# Swapping residues in a nanobody against an ArnR1-like protein

The target is an ArnR1-like winged helix-turn-helix domain-containing protein from Planctomycetaceae.

Target sequence: MTDCMTDITAPRRLDDSSRRLLEAYAASTAVLLATNPEHDGRIDRLHDVDGLTDDELPMLHGQLLAAGLIEFDLNDRDGGVYSITSEGKRLLSKTSEAESESDAA

Starting nanobody, numbered sequentially along the chain: DVQLVESGGGSVQAGGSLRLSCAASGRTSILLHAAWFRQAPGKEREFVVAIRVSDGKTSYADSVKGRFTISVDNAKDTVYLQMNSLKPEDTAVYYCAAIRRSPDTGPRYFYWGLGTQVTVSS

Folding the sequences together gives this model.
Amino acid sequence: MTDCMTDITAPRRLDDSSRRLLEAYAASTAVLLATNPEHDGRIDRLHDVDGLTDDELPMLHGQLLAAGLIEFDLNDRDGGVYSITSEGKRLLSKTSEAESESDAA
Amino acid sequence: DVQLVESGGGSVQAGGSLRLSCAASGRTSILLHAAWFRQAPGKEREFVVAIRVSDGKTSYADSVKGRFTISVDNAKDTVYLQMNSLKPEDTAVYYCAAIRRSPDTGPRYFYWGLGTQVTVSS
């Protein structure tokens, strides 16, 4: 049973593993855009994320997608691409004390 | 696979200088972009500077413009950060980052370094 109030799945805070993946997407995007401003902000699925195992990555991507923190383009013929959302960036800009507060959705 | 290791961190008085290095080792790969990030205690890791290796284009965070300079020595596969006019606000763990690819493949991979501490005393 899912409803609009399961927008509570937009987490009040991320677990450490999801945060690591979100940070990796934010950092990769920032590096690319800093020197390629015309880049659309879409990057290949990340694989070698420090502190995460390959087995965790599908679930973590799913969690970030469900929370609206990253987006996925299924129609990209180069194997799919991801981009961090405004909500994802705002969540990361909060201090670590914010882990107990409402999300920046 | 590929490992990035920073060095050159340490303690310095405000107004001083430090030069950080980031050496890559492990599997052969081509450096496409290099960057430095930093993380102060209790704060998110923040962008400092990036360089596009193909043409040397750089982009600096406003807080470090005119004080910090990124460079790359392709022959040594080493990235540098020259930090001048250091302020206590620059105190952080500094991480290098790289976007690299295997010589004959299309996909790009993002790598973090291990981090090196920079402490600036007033």

All structures and outcomes here are computational predictions of the interface, not laboratory measurements.

## Design 1: I30G/K57R

I30G/K57R ranked lower than the starting nanobody, which remained the template. Ile30 in CDR1 had made no lasting contact, and Lys57 in CDR2 had only grazed target Thr35 and Pro37. The new design could not be placed reliably, a loss those sparse contacts did not explain.

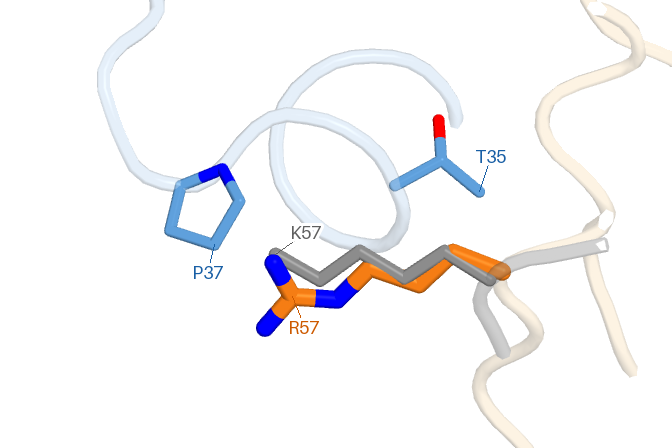
K57R near target Thr35 and Pro37, with the old side chain gray, the new one orange and target residues blue. The close-ups each come from a single predicted structure, whose polar contacts are dashed; a bond that most other predictions lack is treated as absent in the text.

## Design 2: P103K/R108T

Computed binding went up with P103K/R108T, making it the template. In CDR3, position 103 had no stable contact before or after, while 108 traded light contact with target Leu32 and Asp44 for a brush with His47.

Binder Ala50, Lys57 and Ile99 gained packing on target Val31, Thr35 and Ser28, respectively. Binder His33 lost its hydrogen bond to target Thr35, and binder Arg52 its packing on target Asn36. A shorter side chain at 108 may have let the nanobody settle closer, though neither swap was tested alone.

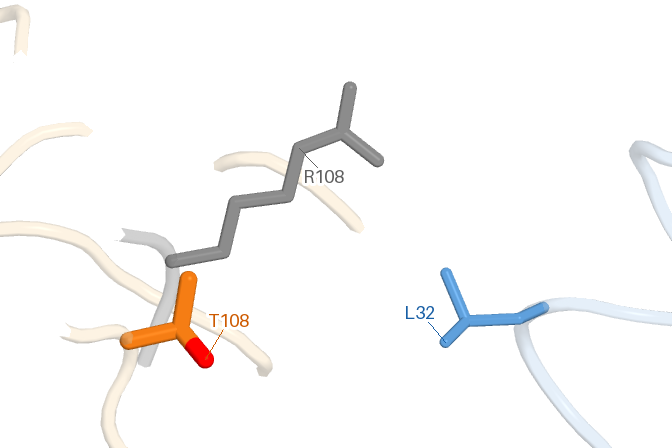
R108T beside target Leu32.

## Design 3: H33Y/P107R

H33Y/P107R ranked far higher and became the template. In CDR1, His33 had rested on target Val31 and Leu32. Tyr33 kept both, added packing on Thr35 and hydrogen-bonded to Asn36. A larger ring with a polar tip plausibly suited this spot, where a hydrophobic helix face meets a polar loop.

In CDR3, Arg107 lay against target His47 as proline had, and binder Phe110 gained a backbone-to-backbone hydrogen bond with target Asp48. Either swap could have driven the gain.

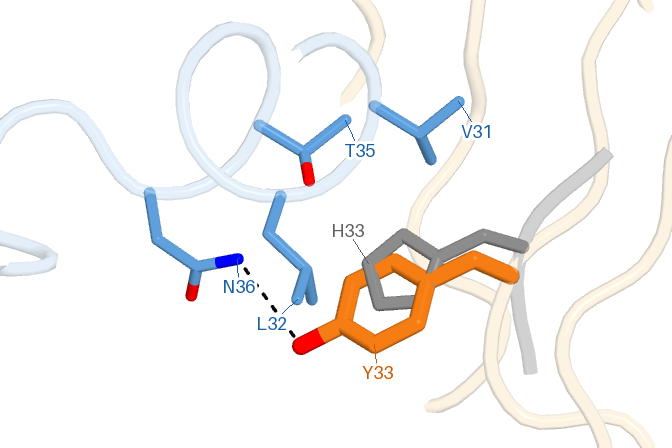
H33Y with target Val31, Leu32, Thr35 and Asn36.

## Design 4: Y109K/F110Y

With Y109K/F110Y, computed binding went down sharply. The pose shifted, and in CDR3, Lys109 kept tyrosine's contact with target Asp48 but not His47. Phe110 had nestled against target Ala24, Ala27, Ser28 and Leu46 and bonded to the Asp48 backbone; Tyr110 retained only Ala24. Binder Tyr33 lost its bond to target Asn36, and binder Arg107 and Thr108 lost their hold on target His47. The added hydroxyl may have fitted poorly in a largely nonpolar site.

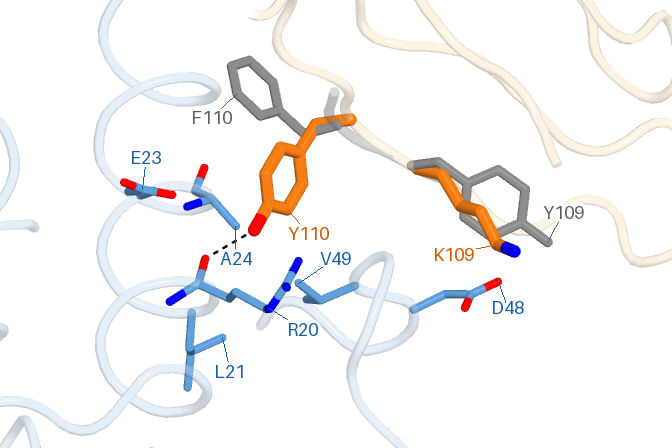
F110Y and Y109K near target Ala24, Asp48 and Val49, with the old binder laid onto the new pose.

## Design 5: T105L/Y109S

The T105L/Y109S design ranked higher and was carried forward as the template. Neither threonine nor leucine at CDR3 position 105 touched the target consistently. Ser109 gave up tyrosine's packing on target His47 but stayed against Asp48. The contacts did not account for the gain, though they suggested that a ring at 109 was dispensable.

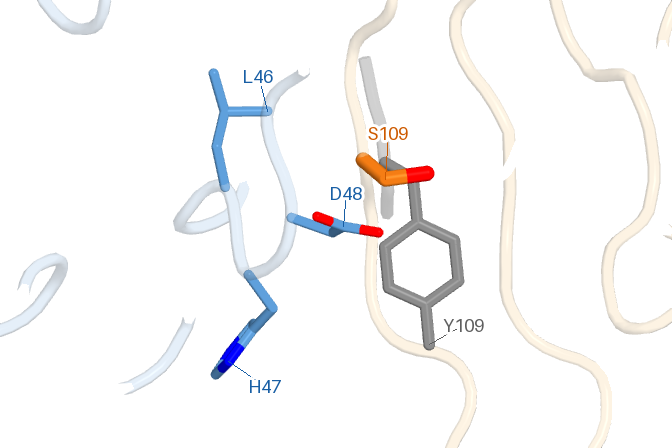
Y109S beside target Leu46, His47 and Asp48.

## Design 6: Y33R/F110L

Y33R/F110L ranked far below the template. No dependable pose emerged once both rings were gone. Tyr33 had covered target Val31, Leu32 and Thr35, while Phe110 had covered target Ala24, Ala27 and Leu46, with backbone bonds to Asp48 and Asp50. Charged arginine and smaller leucine probably could not reproduce those flat surfaces.

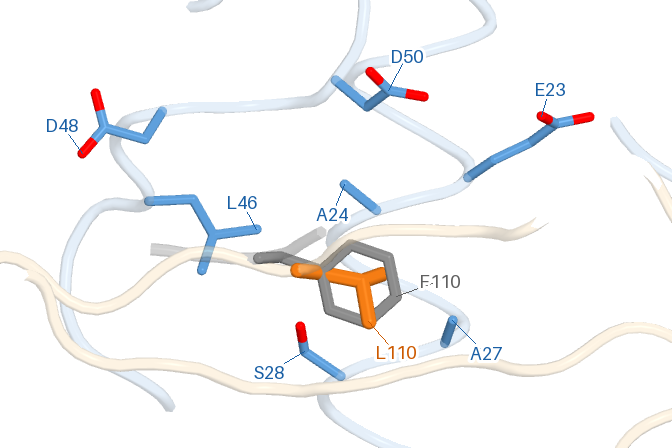
F110L among target Ala24, Ala27, Leu46, Asp48 and Asp50.

## Design 7: I51T/R107T

Computed binding fell steeply for I51T/R107T. CDR2 position 51 skimmed target Thr35 either way, but Thr107 packed on target Arg45 rather than His47. Binder Thr108 picked up target Asp44 and the Arg45 backbone, while binder Tyr111 lost its packing on target Asp50. CDR3 seemed to have slid along the target loop, and even removing the like-charge pairing of binder Asp1 with target Asp48 did not compensate.

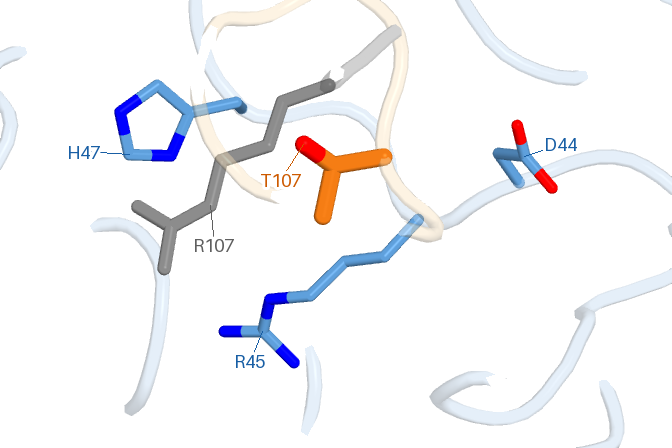
R107T near target Asp44, Arg45 and His47, with the old binder laid onto the new pose.

## Design 8: A50M/F110W

A50M/F110W dropped far down the ranking, and its placement was uncertain. Ala50 in CDR2 had sat directly on target Val31, and Phe110 against target Ala24, Ala27 and Leu46. Both replacements were hydrophobic but bigger, so crowding was a plausible cause.

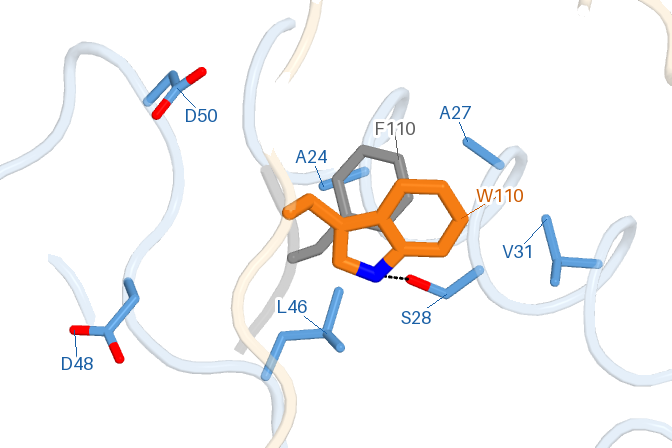
F110W with target Ala24, Ala27, Ser28, Val31 and Leu46.

## Design 9: K57G/T108A

For K57G/T108A, computed binding went down. Position 57 still grazed target Thr35, and Ala108 preserved threonine's backbone bond with target His47, which needs no particular side chain. The unchanged contacts left the decline unexplained, although glycine and alanine may have made the loops more flexible.

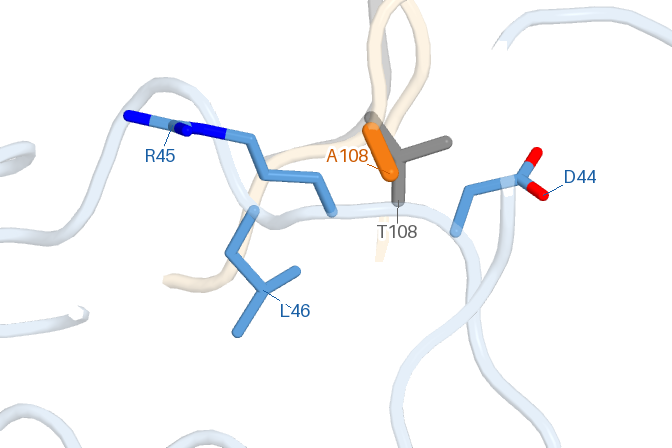
T108A near target Asp44, Arg45 and Leu46.

## Design 10: S59G/F110H

A much lower rank followed S59G/F110H. Ser59 in CDR2 had packed on target Ala34 and hydrogen-bonded to its backbone; glycine, lacking the hydroxyl, merely brushed Ala34 and Thr35. His110 packed on target Ser28 and Leu46 and bonded to Ser28, but lost Ala24, Ala27 and both backbone bonds. Binder Ser109 gained a bond to target Asp48. The new polar contacts apparently could not replace the lost packing and backbone pairing.

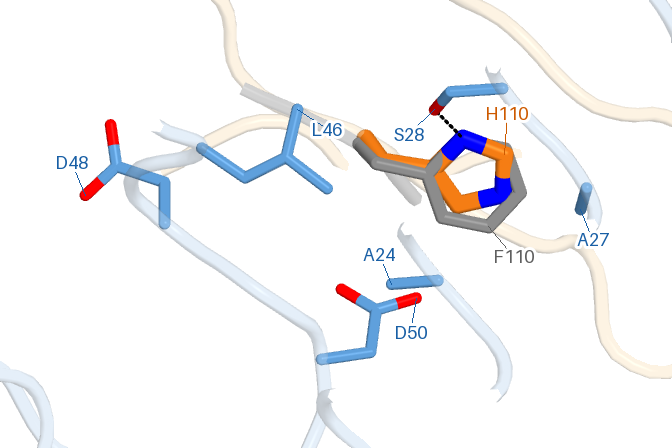
F110H among target Ala24, Ala27, Ser28, Leu46, Asp48 and Asp50.

## Design 11: T108K/F110I

T108K/F110I sent computed binding far down. The model found no convincing arrangement after changes to two residues whose backbones had paired with target His47, Asp48 and Asp50. Lysine brought length back to 108, and branched isoleucine perhaps filled the flat ring's place poorly.

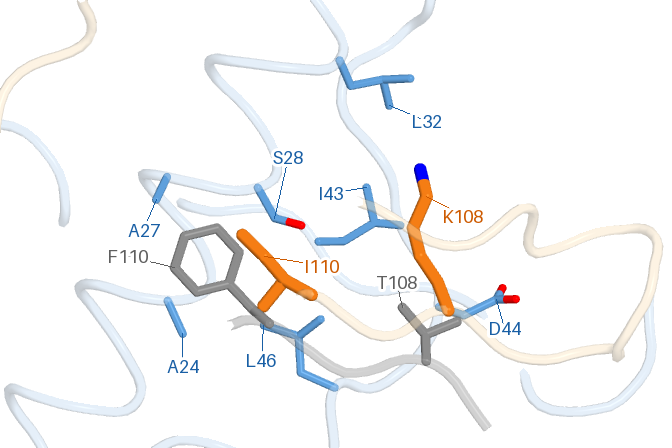
F110I and T108K near target Ala24, Ala27, Leu32, Asp44 and Leu46.

## Design 12: A50L/I99L

The A50L/I99L pair ranked far lower. Ala50 and CDR3's Ile99 had both pressed on target Val31, with Ile99 also reaching Ser28, but the double leucine design had no trustworthy pose. Added bulk at 50 or shifted branching at 99 may have spoiled a close fit.

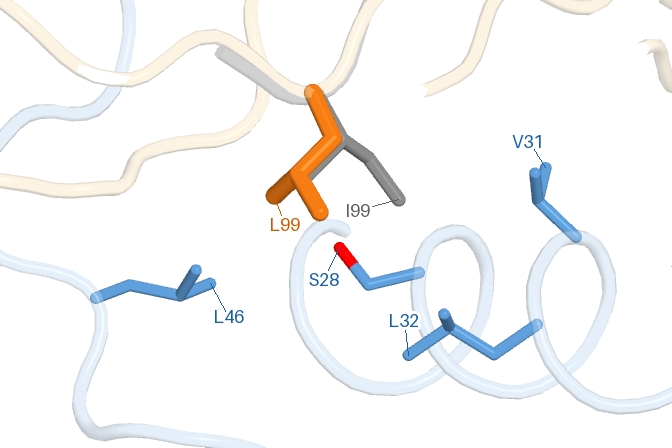
I99L near target Ser28, Val31, Leu32 and Leu46, with the variant laid onto the template's pose.

## Design 13: R52N/Y111E

Computed binding went down heavily with R52N/Y111E. Arg52 in CDR2 had packed on target Thr35 and hydrogen-bonded to its backbone and to Asn36; the shorter asparagine only skimmed Thr35. Tyr111 in CDR3 had lain against target Asp48 and Asp50, bonding to Asp48. Glu111 held neither, probably repelled by their negative charge, and binder Phe110 lost its backbone bond to target Asp50.

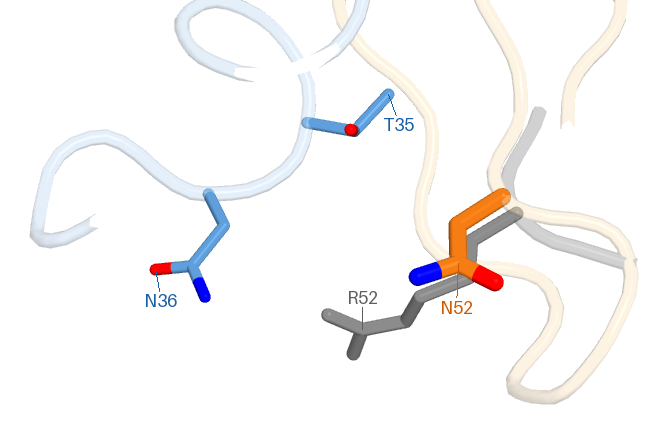
R52N beside target Thr35 and Asn36.

## Design 14: A50M/R107K

A50M/R107K also ranked far lower, and the complex could not be modelled with confidence. Lysine kept the charge at 107 but lacked arginine's flat end group, which may have suited target His47. Methionine at 50 could equally have been responsible, by crowding target Val31.

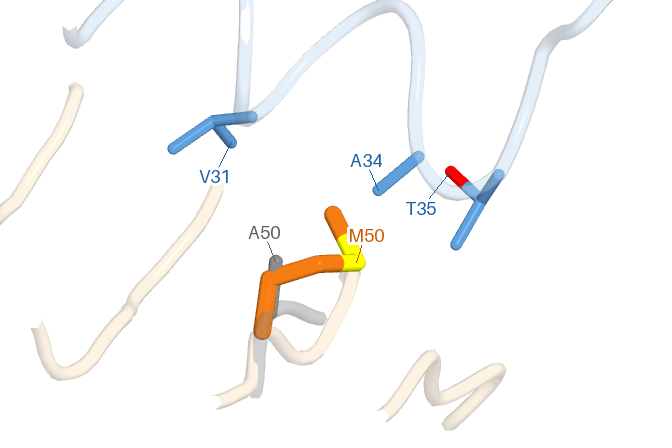
A50M near target Val31, Ala34 and Thr35.

## Design 15: A35V/T108R

After A35V/T108R, computed binding was much lower. Binder Ala35 in CDR1 had lightly touched target Val31, and Thr108 had paired with the target's His47 backbone. Enlarging both left the pose unresolved. Arginine had been accommodated at 108 in the starting nanobody, so valine or the since-altered CDR3 may have mattered.

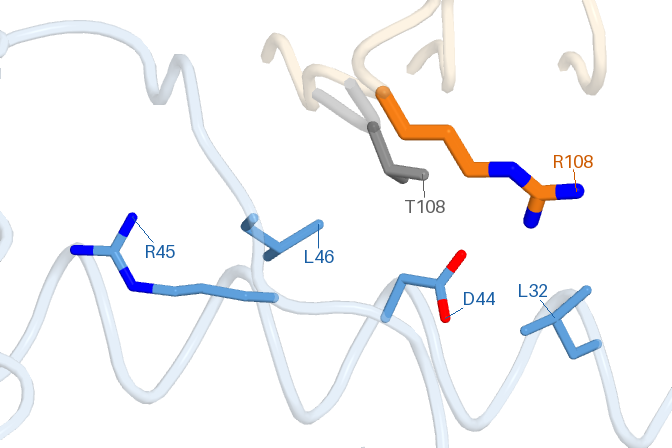
T108R near target Leu32, Asp44, Arg45 and Leu46.

## Design 16: S59L/F110R

The rank fell a long way with S59L/F110R. No reliable binding mode remained. Leu59 had no hydroxyl to offer the target's Ala34 backbone, and Arg110 brought a charge to the position that had packed on target Ala24, Ala27 and Leu46. Either mismatch could have sufficed.

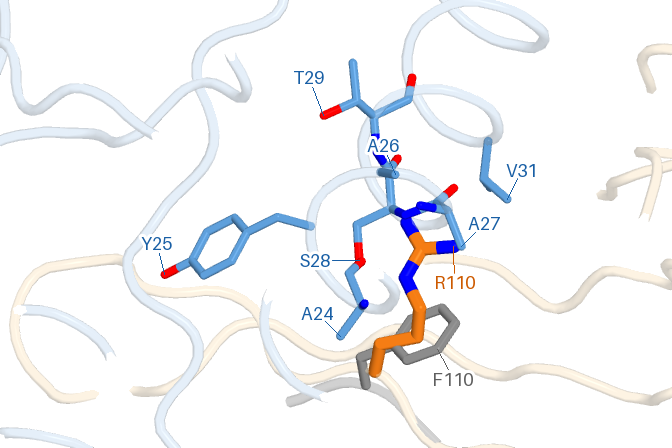
F110R near target Ala24, Ala27 and Ser28, with the variant laid onto the template's pose.

## Design 17: R52G/I99P

R52G/I99P brought a large drop in computed binding and an uncertain pose. Glycine removed the side chain that had reached target Thr35 and Asn36. Proline replaced the isoleucine resting on target Ser28 and Val31, and may also have distorted the base of CDR3.

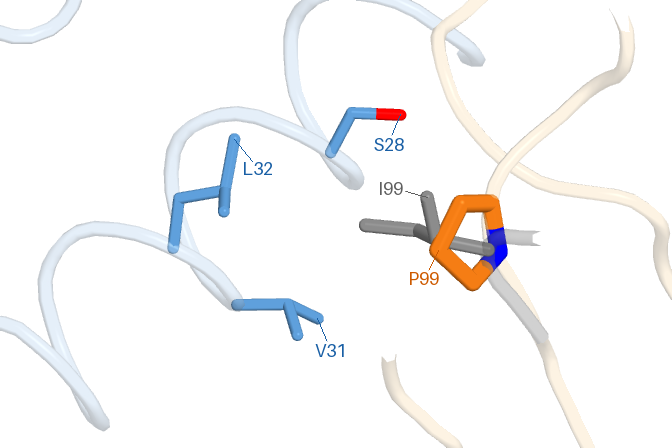
I99P near target Ser28, Val31 and Leu32, with the variant laid onto the template's pose.

## Design 18: Y33N/R107A

Y33N/R107A ranked far beneath the template. Asn33 kept target Val31 and bonded to Thr35, but lost tyrosine's packing on Leu32 and Thr35 and its bond to Asn36. Ala107 still met target His47. Binder Ala35 and Ile99 gained packing on target Val31 and Leu32, respectively, yet binder Arg52 lost its bond to target Asn36, and binder Phe110 and Trp112 lost theirs to target Asp50. The smaller side chains seemed to loosen both ends of the interface.

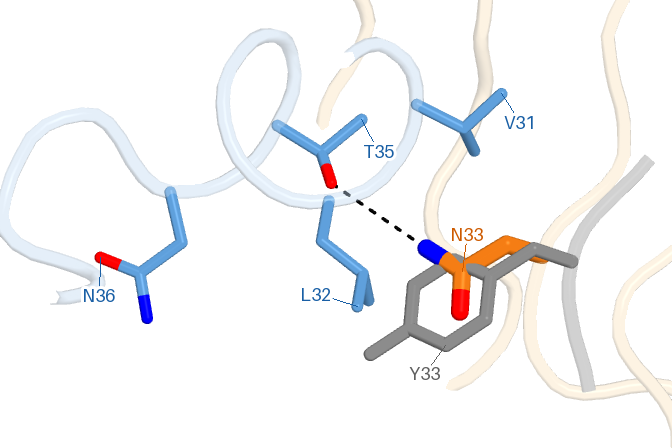
Y33N with target Val31, Leu32, Thr35 and Asn36.

## Design 19: A35H/R107T

Computed binding went far down with A35H/R107T, and the nanobody's position was in doubt. Histidine probably needed more room than binder Ala35 had occupied beside target Val31. Threonine again replaced the arginine that had packed on target His47.

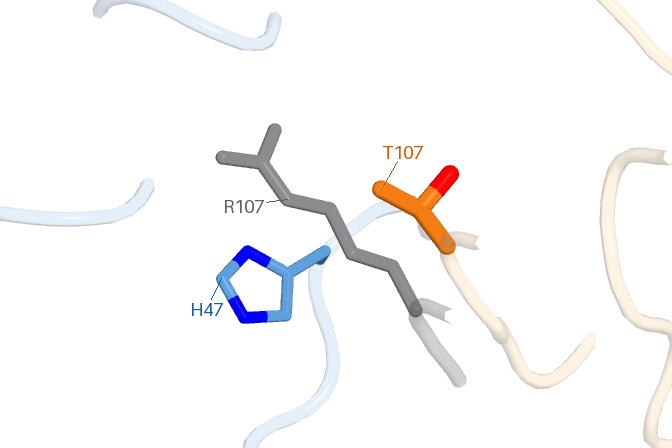
R107T beside target His47, with the variant laid onto the template's pose.

## What the predictions favor

Design 5 was the best overall. Carrying H33Y/P103K/T105L/P107R/R108T/Y109S, it ranked far higher than the start and had a confidently predicted interface.

Final sequence: DVQLVESGGGSVQAGGSLRLSCAASGRTSILLYAAWFRQAPGKEREFVVAIRVSDGKTSYADSVKGRFTISVDNAKDTVYLQMNSLKPEDTAVYYCAAIRRSKDLGRTSFYWGLGTQVTVSS

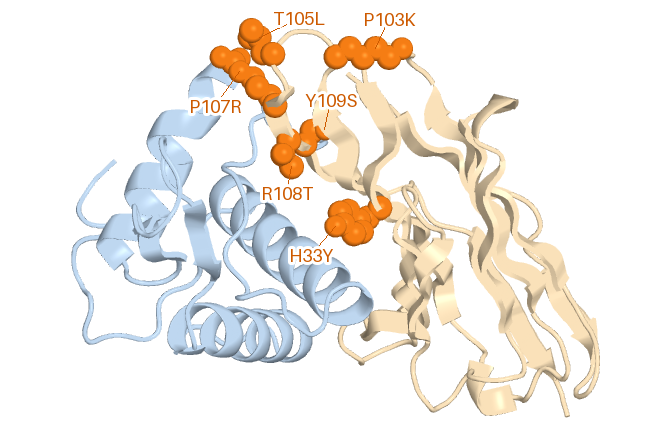
The final complex, with the target pale blue, the binder pale orange and side chains that differ from the start as orange spheres.

Because swaps came in pairs, each preference is an inference. On the target helix around Val31, the predictions favored close hydrophobic packing from binder Tyr33, Phe37, Phe47 and Ile99, with small alanines at binder positions 35 and 50. At the helix end, they favored side chains able to donate hydrogen bonds: binder Tyr33 and Arg52 to target Asn36, and binder Arg52 and Ser59 to the target backbone at Thr35 and Ala34.

Along the target's His47 to Asp50 loop, they favored binder Arg107, compact Thr108 and Ser109, and aromatic Phe110, Tyr111 and Trp112, with backbone hydrogen bonds from 108, 110 and 112. Phe110 bridged that loop and the helix, and every design that replaced it ranked far lower.

The predictions argued against replacing that phenylalanine, adding bulk beside target Val31, shortening binder Tyr33, Arg52 or Arg107, and placing an acidic side chain against target Asp48 and Asp50.